Designing a nanobody against a bacterial N-acetyltransferase

An acidic, largely polar surface poses a chemical problem for a binder: its groups are already well solvated, and each one that is buried needs compensation for the water it loses. The site on this bacterial N-acetyltransferase was such a surface, with carboxylates interspersed among a few basic and nonpolar side chains.

Target sequence: MSNEGLEIRHHDEGSQGEYRAHLSNSDKIGRLTWKKRGENVRVADHTLVPKEIGGRGIAAALVDALIKDARQEGFKIVPQCSYVEKKFDEHPEWSDLRAL

Starting nanobody (VHH) sequence: EVQLVESGGRLVRTGGSLRLSCAASGFTLHRSYSGWFRQAPGKEREVVAAISSRGDKTWHADFVKGRFTISRDNAKNTVYLQMNSLKPEDTAVYYCAAFARMRTGGGRDYYTYWGQGTQVTVSS

Modelled complex:
Amino acid sequence: MSNEGLEIRHHDEGSQGEYRAHLSNSDKIGRLTWKKRGENVRVADHTLVPKEIGGRGIAAALVDALIKDARQEGFKIVPQCSYVEKKFDEHPEWSDLRAL
Amino acid sequence: EVQLVESGGRLVRTGGSLRLSCAASGFTLHRSYSGWFRQAPGKEREVVAAISSRGDKTWHADFVKGRFTISRDNAKNTVYLQMNSLKPEDTAVYYCAAFARMRTGGGRDYYTYWGQGTQVTVSS
């Protein structure tokens, strides 16, 4: 059983924001936070998935949502937190989205 | 001390080939995501090719696909860019970069290392 009822919601405050992973069968929430740097860069600085919902690919889904938004909106990403850095390391096809 | 040193850039004719090398010291490339970037005069630096930390996946930008190949020799702690069928628009300073985990006084766990660059000039 994987991510039954998984929904990624994005809370965008302009200068910072958070992707939130909601499951229909849990009140625990996965989170990926970002901070704006300049006009076109998001610094992905924290990824947290509570232990109770861990091991279900939720952190990967949060990163996928960030990548999708980067493609659509044209921003670049600084993978500051360890999980996002690992995903970029595993996905060289995202190299054009990495901020310099 | 951490260093990346590029070499192999020179003047070549259109259609020619070059192999760039990027030797790392002070850290191990074979556990680091790394890549080649280039910057032409008046343009922003752009990614050319990348290799995963495990070395099992590579990526090449569309503008070099089929012509350039990134590779890595772990025993020599060196990443390469083989450049074939060179065009005048490939003229640029080529940089290698590695993205490594590091504990620093700035509190960051991840760090980007850049070489000083090597000039590639492709004449018509």

Residues are numbered sequentially along each chain, without an antibody numbering scheme. All structures and shifts in binding came from computation, and none was checked by experiment.

In the starting model, the nanobody's CDR loops lay against a mostly helical stretch from target Ser82 to Arg98, while its framework met target Ser95, Asp96 and Leu100. Each step edited the best design so far, called the reference, and was compared with it.

Step 1. Ser52→Asn, in CDR2, scored above the starting design and became the reference. Serine had only grazed target Asp89 and Pro92, whereas asparagine packed against Asp89. The somewhat longer side chain probably closed a small gap while remaining polar enough to sit beside a carboxylate.

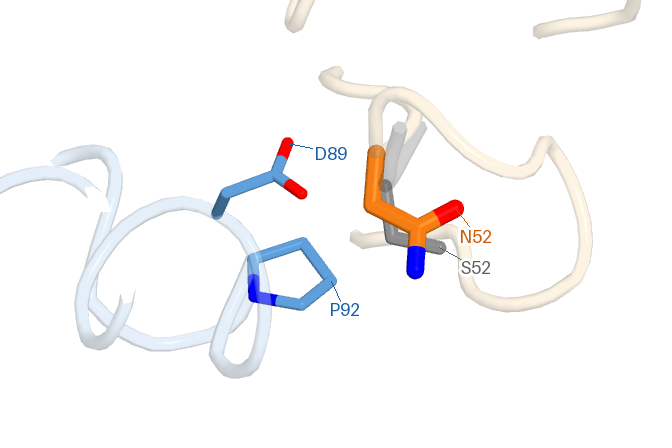
Ser52→Asn near target Asp89 and Pro92, with the old side chain in gray, the new one in orange and target residues in blue. Here and below, any dashes link polar atoms that lie close in one sampled model; the text follows the consensus of the predictions, so the two can differ.

Step 2. Tyr33→Gln, in CDR1, was predicted to bind more tightly and was kept. Tyrosine had rested on target Asp89, Pro92 and Arg98 and hydrogen-bonded to Ser95. Glutamine traded these for a hydrogen bond to target Arg98, and binder Tyr110 gained contact with target Gln80. A slimmer side chain may have fitted better here, despite touching less of the target.

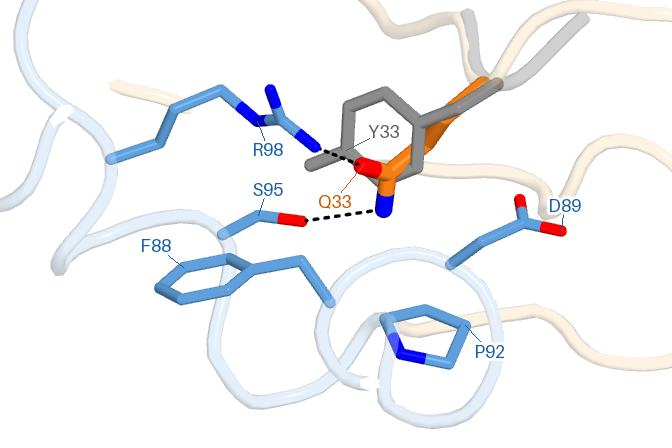
Tyr33→Gln with target Phe88, Asp89, Pro92, Ser95 and Arg98.

Step 3. Ser53→Asn, in CDR2, came out far behind in the prediction and was dropped. Serine had hydrogen-bonded to target Asp89 through both backbone and side chain. The variant could not be placed reliably on the target, so its contacts were unknown, but a larger group plausibly disrupted this close pairing with the carboxylate.

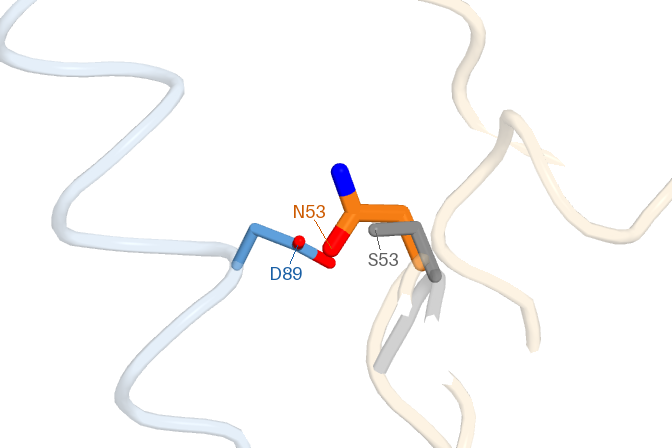
Ser53→Asn laid onto the reference pose, beside target Asp89.

Step 4. Trp59→Lys, also in CDR2, scored far below the reference, so tryptophan stayed. Its indole had covered target Pro92, Glu93 and Ser95, and no dependable complex emerged with lysine. A positive charge might seem suited to an acidic site, but a thin, flexible chain probably could not replace that broad packing surface.

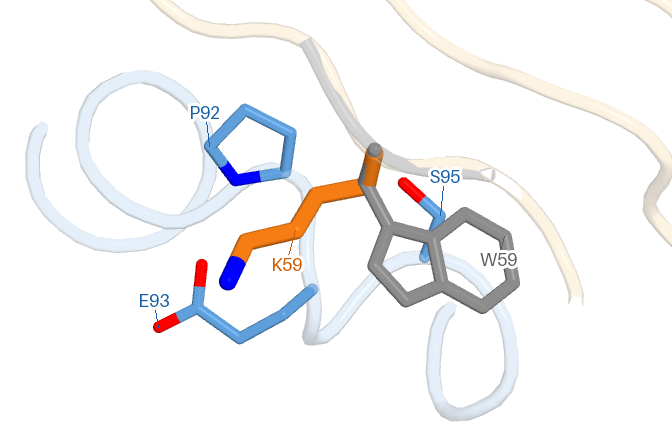
Trp59→Lys superimposed on the reference pose, with target Pro92, Glu93 and Ser95.

Step 5. Ser34→Thr, in CDR1, left the score essentially unchanged and was not adopted. Neither residue made a persistent contact with the target. Elsewhere, binder Asn52 gained packing against target Pro92 while binder Tyr110 lost it against target Gln80, with no evident net effect.

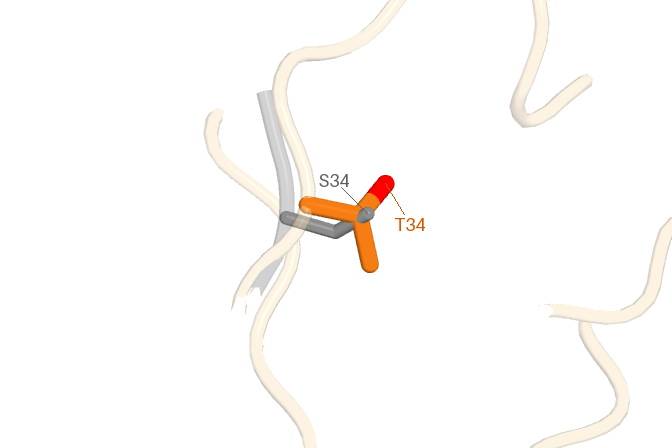
Ser34→Thr, with no target residue close enough to draw.

Step 6. Phe99→Asp, in CDR3, was far inferior by the score and was discarded. Phenylalanine had lain against target Arg98. Aspartate formed a salt bridge with that arginine, but also pressed close to the negative charge of target Glu85. Binder Gln33 gained contact with target Asp89, and binder Tyr110 lost target Gln80. Repulsion and the loss of the ring probably outweighed the salt bridge.

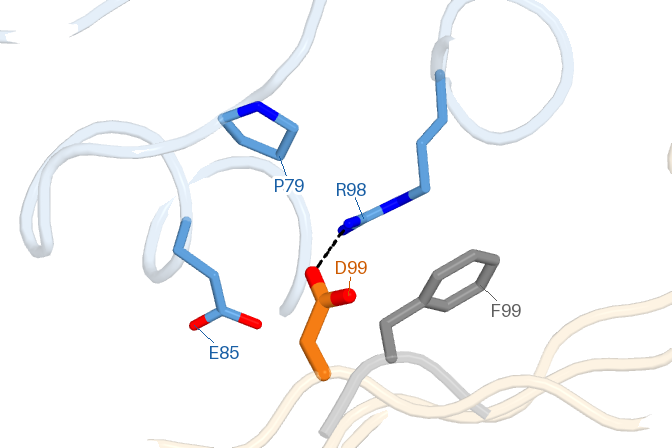
Phe99→Asp among target Pro79, Glu85 and Arg98.

Step 7. For Phe99→Leu the predicted effect was negative, and the reference stood. Leucine merely brushed target Glu85 and Arg98, where the ring had packed against the arginine, and binder Tyr110 again lost target Gln80. Leucine avoided aspartate's charge conflict, but being nonpolar was apparently insufficient without the ring's reach and flat face.

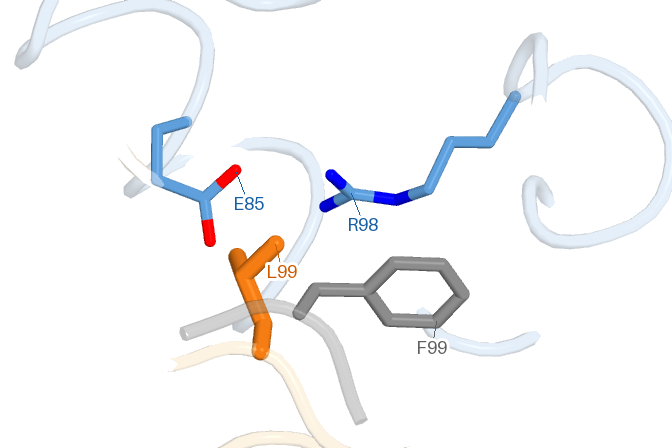
Phe99→Leu beside target Glu85 and Arg98.

Step 8. Asn52→Ser was predicted to bind more weakly, so asparagine remained. Restoring serine exchanged packing against target Asp89 for glancing contact with Asp89 and Pro92. This agreed with step 1 and showed that the preference held with glutamine at binder position 33.

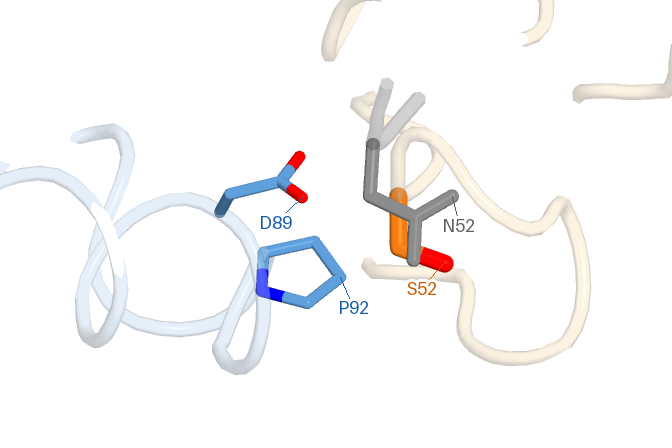
Asn52→Ser near target Asp89 and Pro92.

Step 9. Tyr110→Val, in CDR3, came out ahead in the prediction and became the reference. Valine packed against target Gln80 and Glu85, just as tyrosine had. Meanwhile, binder Gln33 gained a hydrogen bond to the backbone of target Phe88 and packing against Asp89. The smaller residue may have let other parts of the interface settle closer.

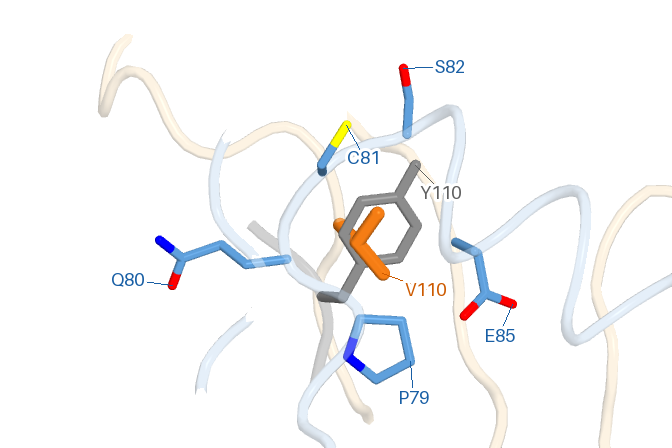
Tyr110→Val with target Pro79, Gln80, Cys81, Ser82 and Glu85.

Step 10. Gln33→Val scored far below the reference and was set aside. Valine retained contact with target Asp89 but lost glutamine's hydrogen bonds to target Arg98 and the Phe88 backbone. Short and branched next to the main chain, it probably could not reach far enough to offer new packing in return.

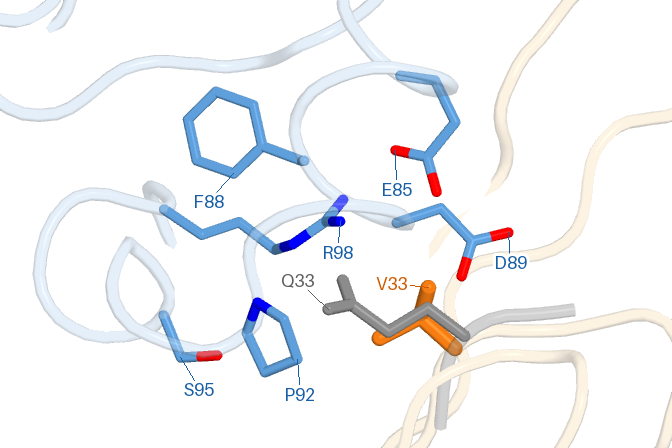
Gln33→Val among target Glu85, Phe88, Asp89, Pro92, Ser95 and Arg98.

Step 11. Lys57→Met, in CDR2, was inferior by the score, and lysine was retained. Both side chains lay against target Pro92, but only lysine hydrogen-bonded to the backbone of target Glu90. Since methionine has a similar shape, the missing amino group, with its hydrogen bond and positive charge, was the likely cause.

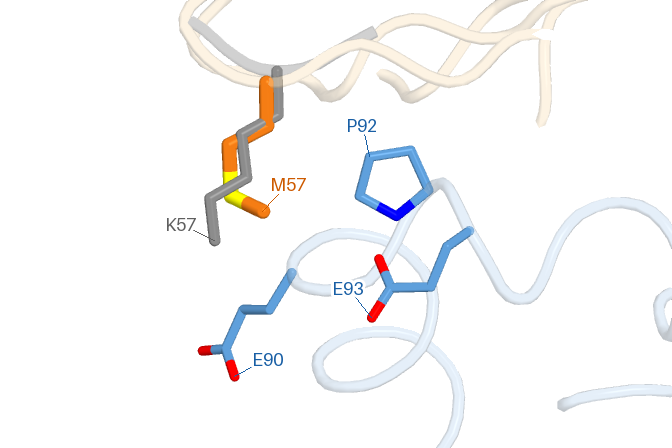
Lys57→Met beside target Glu90, Pro92 and Glu93.

Step 12. Gln33→Leu was superior by the score and was carried forward. Leucine gave up the hydrogen bonds to target Arg98 and the Phe88 backbone, but packed against both Phe88 and Asp89, and its own backbone hydrogen-bonded to Asp89. Set beside tyrosine and valine, this suggested that a medium-length side chain mattered more than a polar tip. Leucine would also cost less than an amide to remove from water.

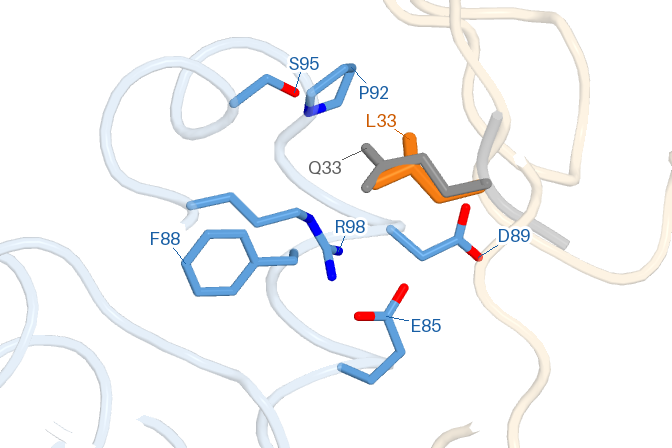
Gln33→Leu with target Glu85, Phe88, Asp89, Pro92, Ser95 and Arg98.

Step 13. Ser32→Tyr, in CDR1, had a strongly negative predicted effect and was rejected. Both residues only skimmed target Asp89, so direct contact did not explain the result. Binder Val47 gained target Asp96, but binder Leu33, Phe99 and Arg101 lost packing against target Phe88, Glu85 and Ser82, respectively. The bulky ring may have displaced the surrounding loops.

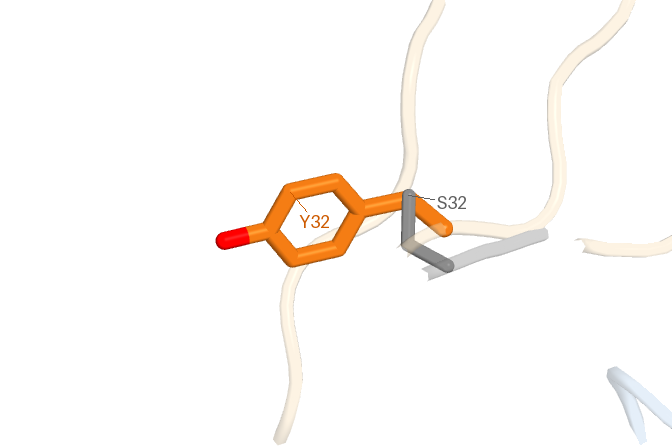
Ser32→Tyr, with no target residue near enough to be shown.

Step 14. Phe99→Tyr was predicted to bind far more weakly, and phenylalanine stayed. In the reference, the ring by now touched target Glu85, Arg98 and Leu100; tyrosine kept only Arg98. Binder Arg45 also lost target Leu100, and binder Arg101 lost its salt bridge to target Asp89. There was apparently little room for an added hydroxyl.

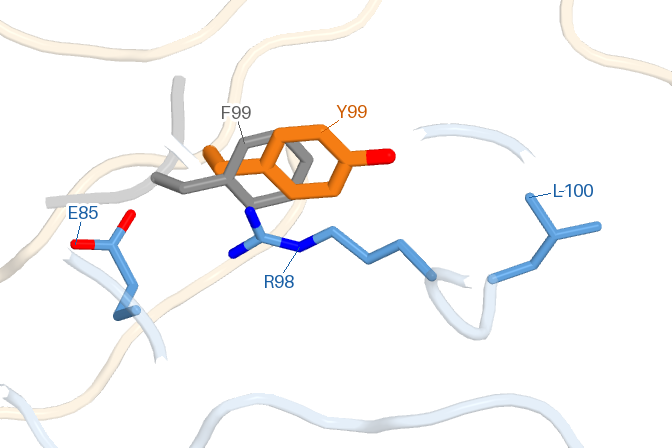
Phe99→Tyr near target Glu85, Arg98 and Leu100.

Step 15. Asn52→Trp came out far behind in the prediction and was not kept. Asparagine had fitted against target Asp89 and Pro92, whereas the variant yielded no trustworthy binding arrangement. The space that favored asparagine over serine was probably too small for an indole.

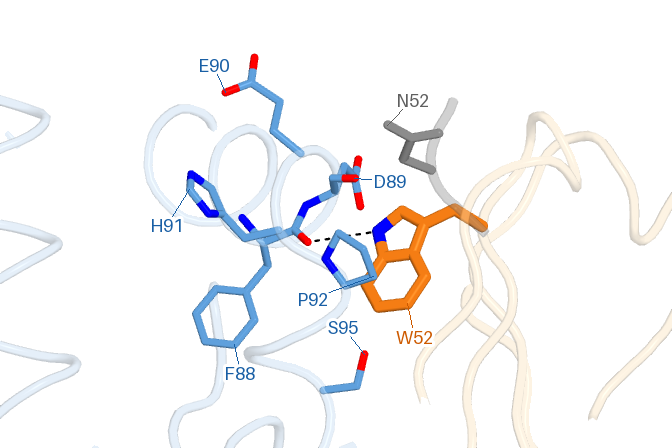
Asn52→Trp laid onto the reference pose, with target Phe88, Asp89, Glu90, His91, Pro92 and Ser95.

Step 16. Ser32→His scored far below the reference, leaving serine in place. Like serine, histidine hardly reached target Asp89. Binder Leu33 gained target Pro92, binder Val47 gained target Asp96, and binder Arg101 hydrogen-bonded to the target Gln80 backbone. However, binder Leu33, Arg45 and Phe99 lost target Phe88, Leu100 and Glu85, respectively. As with tyrosine, a ring here seemed to disturb more valuable packing elsewhere.

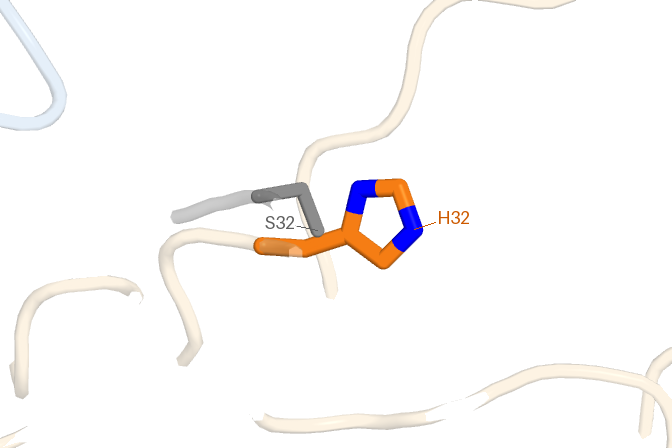
Ser32→His, with no target residue within drawing range.

The best design was the one from step 12. It carried Tyr33→Leu + Ser52→Asn + Tyr110→Val, scored far above the starting nanobody, and had a confidently predicted interface.

Final sequence: EVQLVESGGRLVRTGGSLRLSCAASGFTLHRSLSGWFRQAPGKEREVVAAINSRGDKTWHADFVKGRFTISRDNAKNTVYLQMNSLKPEDTAVYYCAAFARMRTGGGRDVYTYWGQGTQVTVSS

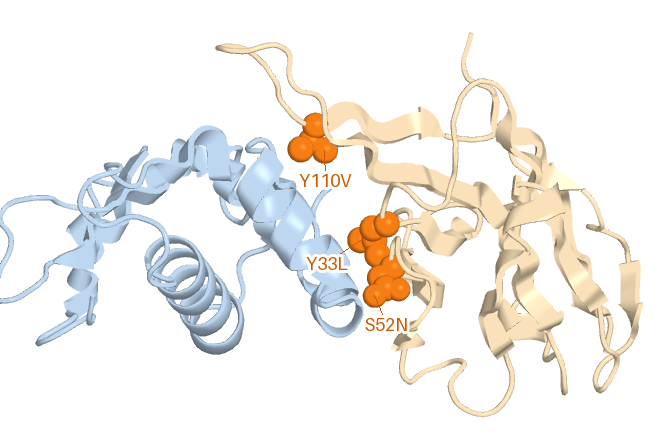
The whole final complex, with the target in pale blue, the binder in pale orange and side chains that differ from the start as orange spheres.

The predictions favored a binder that surrounded target Asp89, with hydrogen bonds from Ser53 and the Leu33 backbone, packing from Asn52, and a salt bridge from Arg101. Around that center, they preferred medium-length leucine at binder position 33, a modest amide at 52, a small hydroxyl at 53, an amino group at 57, a broad aromatic face at 59 and an unsubstituted phenyl ring at 99. Compact valine was favored over tyrosine at 110. Binder Phe37, Arg45 and Trp114 packed around target Leu100, and binder Asp109 paired backbones with target Gln80, although no edit tested those positions.

The predictions disfavored rings at binder position 32, oversized replacements at 52 and 53, valine at 33, and the loss of lysine at 57. They also went against trading the aromatic residues at 59 and 99 for charged ones, even when a salt bridge resulted. On this charged surface, they favored side chains whose size and shape suited the local space and preserved the packing of their neighbors.